Student: The target is a BolA family transcriptional regulator from Pseudomonadota.

Target sequence: MTTGITAEALRARLAELLAPSQLEVIDESAAHAGHAGAAPGGGTHFRVRIASPRFAGLSPVARHRLVYDSLRDFLERGLHALAIETL

Starting nanobody, numbered sequentially: QVQLQESGGGLVQAGGSLRLSCAASGNTFGIDYMGWYRQAPGKEREFVAGIMGSSTDYADSVKGRFTISRDNAKNTVYLQMNSLKPEDTAVYYCAARKKYEAKFYWGQGTQVTVSS

Computed backbone of the complex, before any changes:
């Protein structure tokens, strides 16, 4: 089952909401293609590496919350795995 | 799968205190985030407090009054609620997320009612 979610969509959302100074969104779905959750054409497993001026003054847990709250609707649409690395 | 069970809710007078607990069971390996959320009647569920490792975060409305803590050996998170106000009345939900999974696991909720 495809989610319709792409690295480009995630990158655009994070760029819009968090104005990152560094941003990398990696689609890792092909590395997990043998899993029951894997879908043709990707869209299930992503890694986000991000630095943002919005992180200033925030604890590590608050930084992670800010990132996944920015992506909440993607999570509800069936994004399976999300690794978040705040830089 | 992960099951979350909240306890410790109840009726309390304004200015009082309650301590909520949430125990995680089932396949709990990899849980790194646990948190408390609340929903008052007619309102959206809102963030209250979160913990990941030794890092904590709080909604502005509860800072200084609520404290989140965690017993990693028991996979249990606590919310100490002091100086309770009527606006704290809500169903309180425990949430958990495994490192690298996108989805949240949710408890069934526990009612907290603060009377004036």
């Amino acid at each position: 089952m495809t989610t319709g979610i792409t690295a480009e969509a995630l990158r655009a959302r994070l760029a819009e909401l968090l104005a990152p100074s560094q941003l990398e969104v990696i689609d890792e779905s092909a590395a997990h293609a043998g899993h029951a959750g894997a879908a043709p054409g990707g869209g299930t497993h992503f890694r986000v590496r991000i630095a943002s001026p919005r992180f200033a003054g925030l604890s590590p847990v608050a930084r992670h919350r800010l990132v996944y709250d920015s992506l909440r609707d993607f999570l509800e649409r069936g994004l399976h795995a999300l690794a978040i690395e705040t830089l | 799968q992960v099951q979350l069970q909240e306890s410790g809710g109840g009726l309390v007078q304004a200015g009082g205190s309650l301590r909520l607990s949430c125990a995680a069971s089932g396949n709990t390996f990899g849980i790194d985030y646990m948190g408390w959320y609340r929903q008052a009647p007619g309102k959206e569920r809102e963030f209250v407090a979160g913990i990941m490792g030794s890092s904590t975060d709080y909604a502005d409305s509860v800072k200084g009054r609520f404290t989140i803590s965690r017993d990693n050996a028991k996979n249990t998170v606590y919310l100490q609620m002091n100086s309770l106000k009527p606006e704290d009345t809500a169903v309180y939900y425990c949430a958990a997320r495994k490192k690298y999974e996108a989805k949240f696991y949710w408890g069934q909720g526990t009612q907290v009612t603060v009377s004036s």

Tutor: All structures and binding outcomes here are computed predictions, and none comes from an experiment.

Student: What does E101M do in the binder's CDR3?

Tutor: It is predicted to improve binding. Glu101 only grazes the target's His80, Ala81 and Leu82, whereas Met101 packs against His80 and hydrogen bonds through its backbone to Tyr68. A flexible, uncharged side chain probably suits the histidine ring better. Although the binder's Tyr33 loses its contact with target Arg65, this becomes the best design so far.

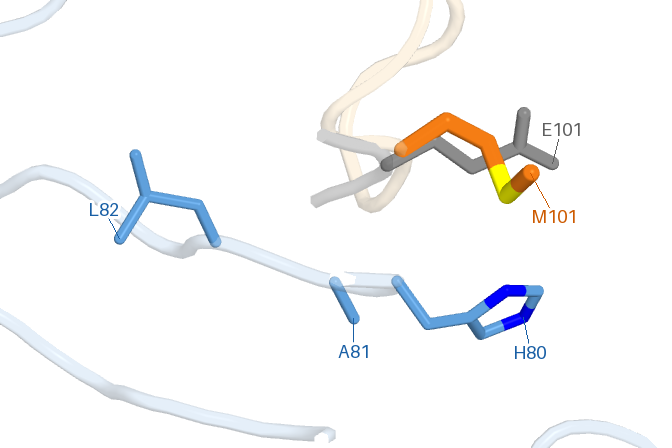
E101M beside target His80, Ala81 and Leu82, with the old side chain gray, the new one orange and target residues blue. Dashes in these pictures mark polar contacts in a single prediction; a bond that most other predictions lack is treated as absent in the text.

Student: And S55Y, in CDR2?

Tutor: That is predicted to impair binding severely. Ser55 hydrogen bonds to the target's Ser59 and the backbone of Val61, nestling against Pro60 and Val61 at the start of a helix. With tyrosine, no reliable complex emerges, perhaps because the ring cannot reproduce that close fit.

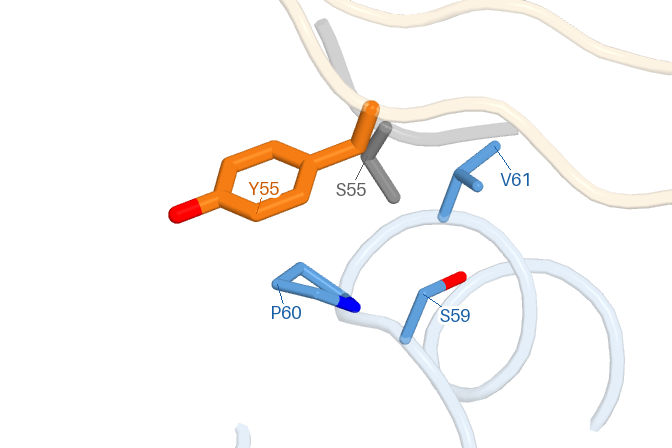
S55Y with target Ser59, Pro60 and Val61.

Student: What about Y33K/Y100H?

Tutor: The pair is predicted to be very harmful. Tyr33, in CDR1, rests on the target's Val61, and Tyr100, in CDR3, forms a backbone hydrogen bond with its Leu82. The mutant has no dependable placement. Lysine seems a poor partner for a hydrophobic valine, but either change could be responsible.

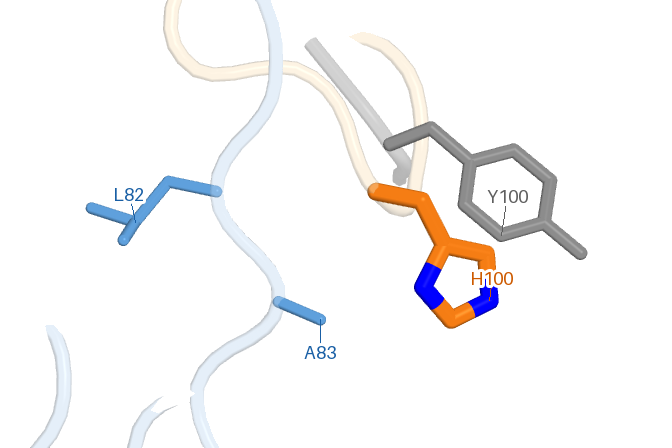
Y100H, laid onto the earlier design's pose, with target Leu82 and Ala83.

Student: How does D57T fare in CDR2?

Tutor: It is predicted to impair binding. Asp57 packs on the target's Ala62 and forms a salt bridge with Arg65. The mutant docks differently, with Thr57 against target Arg77 and hydrogen bonded to the backbone of Glu76. This suggests that the charge pair helps set the original orientation.

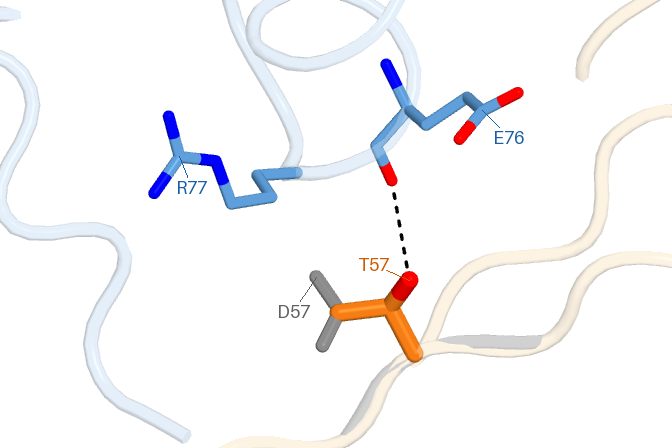
D57T near target Glu76 and Arg77, with the old binder laid onto the new pose.

Student: What happens with Y100G/F104Q, both in CDR3?

Tutor: Together they are predicted to be helpful. Gly100 keeps the bond to the target's Leu82 backbone, which needs no side chain. Phe104 has no consistent contact by this stage, and Gln104 only brushes target Tyr68. The contacts explain little, and neither change can be credited alone. Both carry forward with Met101.

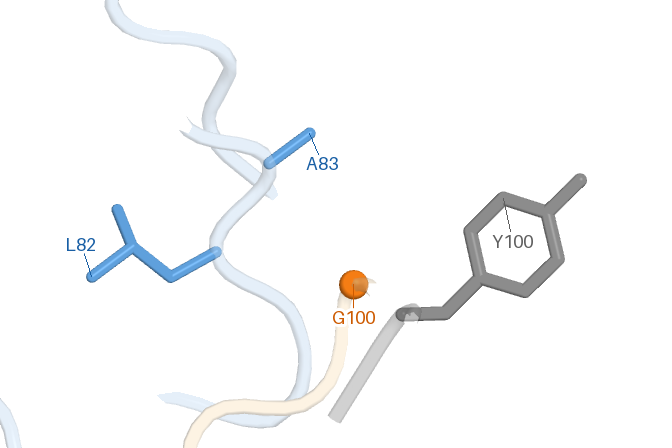
Y100G with target Leu82 and Ala83.

Student: And S55G/R97E?

Tutor: This mutant is predicted to impair binding greatly, and it finds no convincing pose. Glycine removes the hydroxyl of Ser55 beside the target's Ser59 and Val61. Glutamate reverses the charge of CDR3's Arg97, which lies against target Tyr68. Either might be enough.

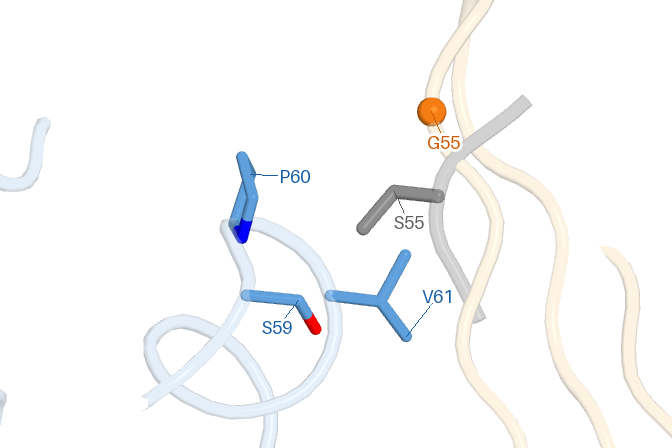
S55G with target Ser59, Pro60 and Val61.

Student: What about R97V alone?

Tutor: It is predicted to be very harmful, leaving the nanobody's placement uncertain. Arginine's long, positively charged side chain suits an aromatic ring like the target's Tyr68. Valine has neither the reach nor the charge, which may explain the loss.

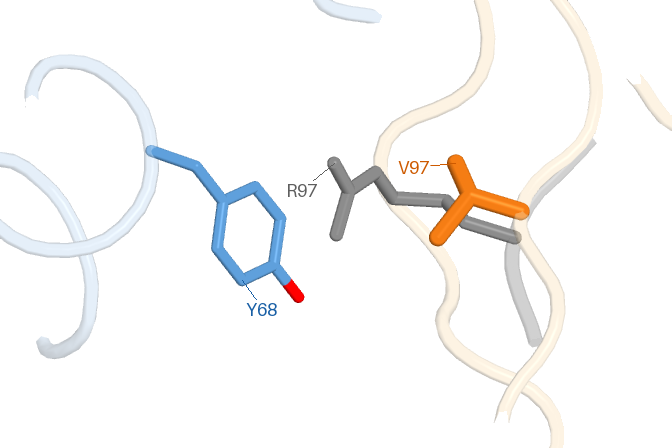
R97V with target Tyr68.

Student: How does S55R do?

Tutor: Arginine is predicted to impair binding sharply, with no trustworthy pose to replace serine's contacts at the target's Ser59, Pro60 and Val61. Since tyrosine also fares badly, the spot seems to need a small hydrogen bonding side chain.

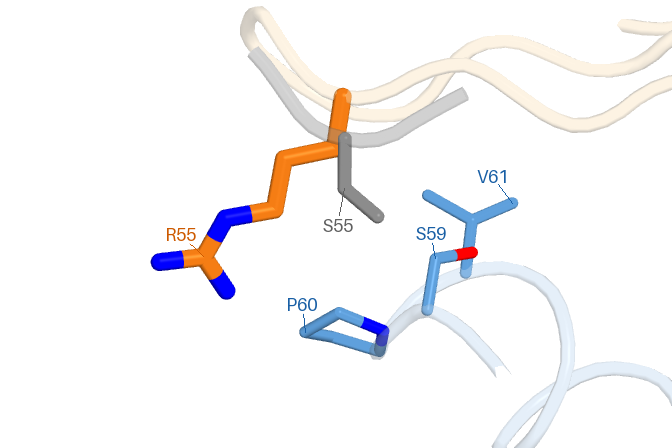
S55R with target Ser59, Pro60 and Val61.

Student: What comes of G50V/M101N?

Tutor: The combination is predicted to be highly harmful. In CDR2, Val50 packs on the target's Val61, which Gly50 hardly reaches, while Asn101 gives up most of methionine's contact with target His80. Crowding at 50 and poorer packing at 101 are both plausible causes.

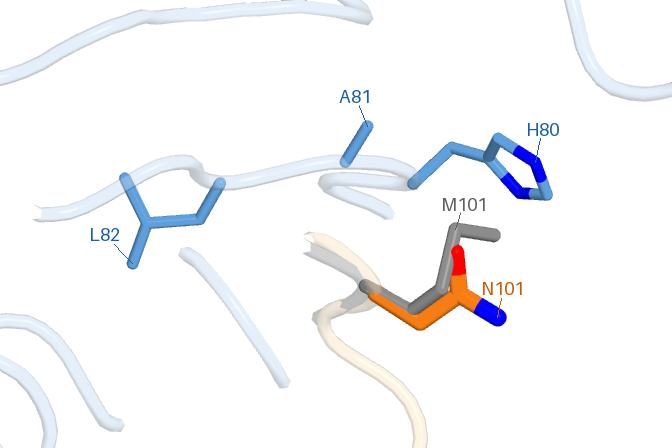
M101N with target His80, Ala81 and Leu82.

Student: And G100L/M101L?

Tutor: These are predicted to impair binding badly. Yet Leu100 keeps the backbone bond with the target's Leu82, Leu101 still packs on His80, and the binder's Arg97 gains a hydrogen bond to target His64. The contacts do not account for this result.

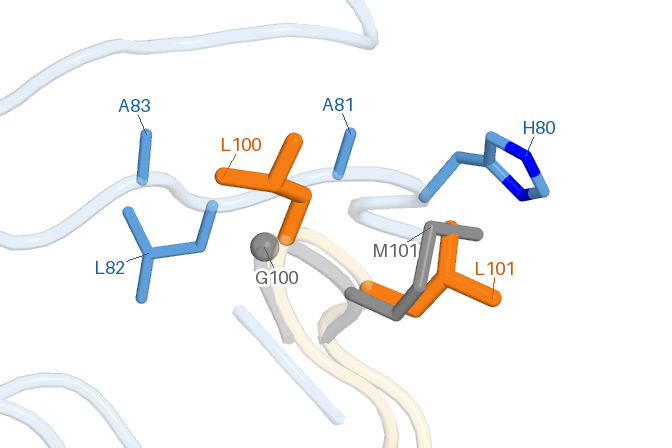
G100L/M101L with target His80, Ala81, Leu82 and Ala83.

Student: What does G50A do?

Tutor: It is predicted to improve binding. Where glycine skims the target's Val61, alanine lightly touches both Val61 and Arg65, and the binder's Tyr33 regains its packing on Arg65. The added methyl group may steady its neighbors without crowding them. Ala50 joins the best design so far.

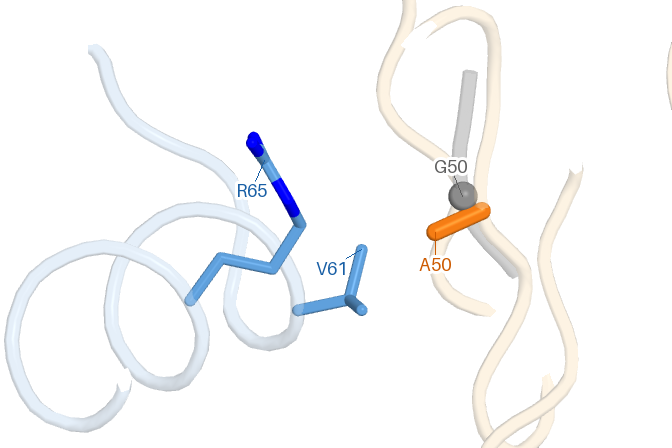
G50A with target Val61 and Arg65.

Student: How about Y33G/G100L?

Tutor: That pairing is predicted to be very harmful and gives no reliable pose. It strips away the Tyr33 ring that covers the target's Val61 and Arg65, and adds bulk where Gly100 bonds to target Leu82. Their separate effects are unknown.

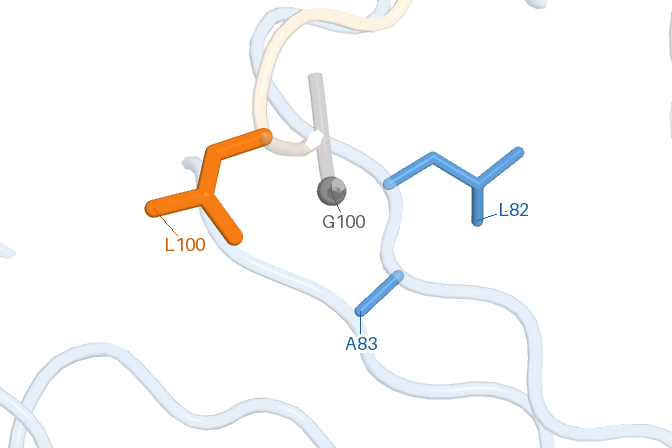
G100L with target Leu82 and Ala83.

Student: And R97Y?

Tutor: Tyrosine is predicted to impair binding heavily. It keeps arginine's contact with the target's Tyr68 and adds His64, but the binder's Tyr33 loses Arg65. Taken with valine, this suggests that arginine's charge or flexible reach matters more than packing alone.

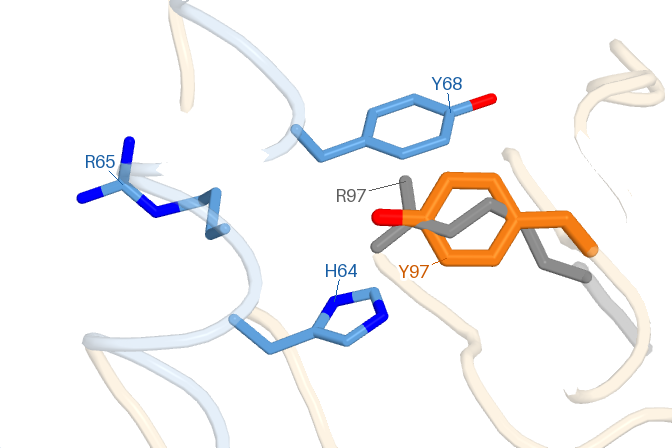
R97Y with target His64, Arg65 and Tyr68.

Student: What happens with G100F/A102H in CDR3?

Tutor: They are predicted to be strongly harmful. Phe100 loses the backbone bond with the target's Leu82 and only grazes Arg47 and Ala81. Ala102 packs on target Leu79 and His80, with backbone bonds to Tyr68 and His80. His102 keeps just the Tyr68 bond, instead packing on Leu82 and Ala83 and bonding to the backbones of Leu82 and Ile84. The binder's Met101 also leaves His80. The loop apparently slips along the target's strand, though which change drives this is unclear.

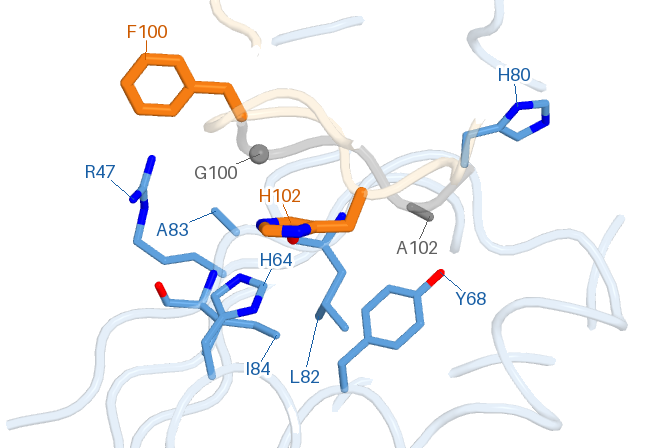
G100F/A102H with target Arg47, His64, Tyr68, His80, Leu82, Ala83 and Ile84.

Student: What about M101D?

Tutor: It is predicted to impair binding. Methionine's packing on the target's His80 gives way to faint contact with His80, Ala81 and Leu82. The original glutamate behaves similarly, so an acid seems poorly suited here.

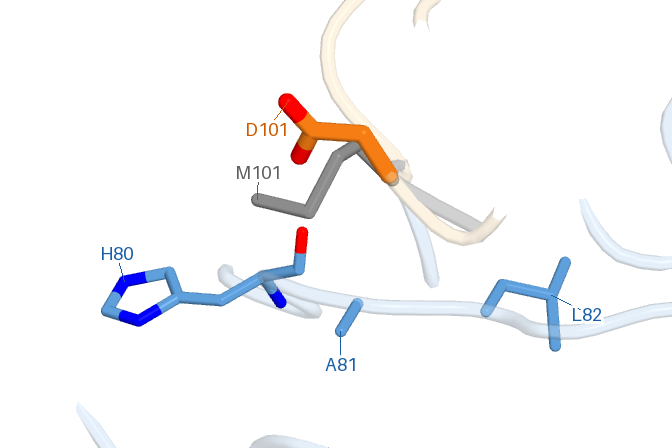
M101D with target His80, Ala81 and Leu82.

Student: How does A102V fare?

Tutor: Valine is predicted to be harmless, with no clear gain. It preserves alanine's contacts, including the backbone bonds to the target's Tyr68 and His80, and adds packing on Leu75, Ala81 and Leu82. There seems to be room for it, but Ala102 stays.

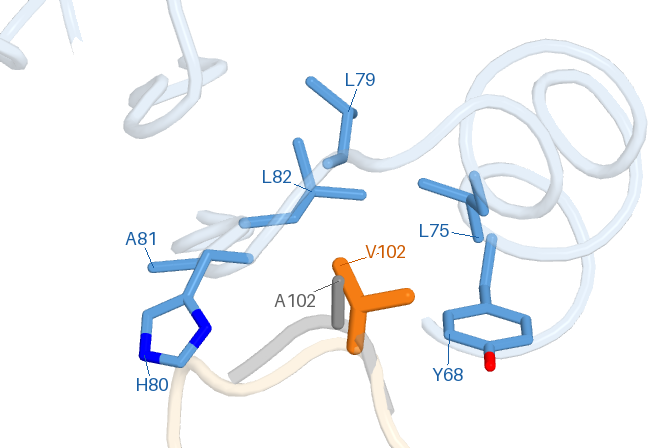
A102V with target Tyr68, Leu75, Leu79, His80, Ala81 and Leu82.

Student: And A102L?

Tutor: Leucine is predicted to be very harmful. It packs on the target's Tyr68, Leu75, Leu79 and Leu82 and retains the Tyr68 bond, but loses both packing and backbone bonding with His80. The longer side chain probably pushes the loop away from that residue.

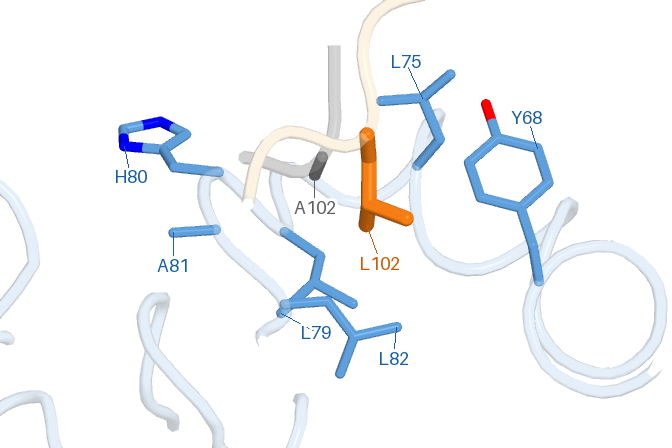
A102L with target Tyr68, Leu75, Leu79, His80, Ala81 and Leu82.

Student: Which design is best overall?

Tutor: The one with G50A/Y100G/E101M/F104Q. It is predicted to improve binding greatly over the start, with a confidently modelled interface.

Final sequence: QVQLQESGGGLVQAGGSLRLSCAASGNTFGIDYMGWYRQAPGKEREFVAAIMGSSTDYADSVKGRFTISRDNAKNTVYLQMNSLKPEDTAVYYCAARKKGMAKQYWGQGTQVTVSS

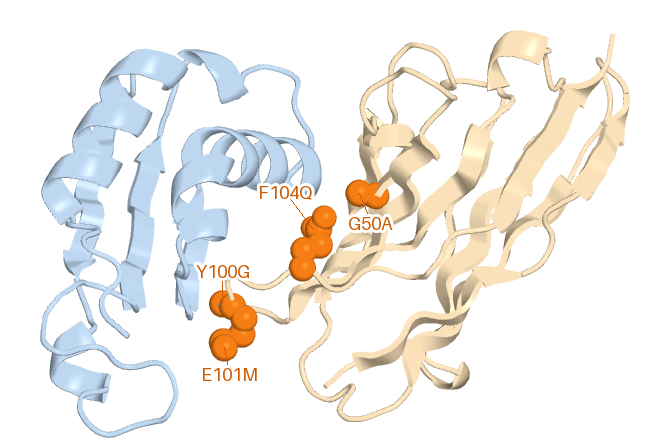
The final complex, with the target pale blue, the binder pale orange and side chains that differ from the start as orange spheres.

Student: So what does this target want from a binder?

Tutor: Around the target's Val61 helix, the predictions favor a small, polar Ser55 at its start and an acidic Asp57 opposite Arg65. The binder's Thr56 adds a backbone bond to target Ser59. Its Tyr33, Met52 and framework Phe47 supply aromatic and hydrophobic packing, with a small Ala50 alongside.

In CDR3, they favor Arg97 against the target's Tyr68, Met101 against His80, and alanine or valine at 102, preserving the backbone bonds from binder 100 to Leu82 and from 102 to His80. Gly100 is supported only together with Gln104.

They argue against bulk at binder position 55, losing the charge at 57, replacing Arg97, an acid at 101 and leucine at 102. Extra contacts seem to be worth little when they displace those that hold the binder in position.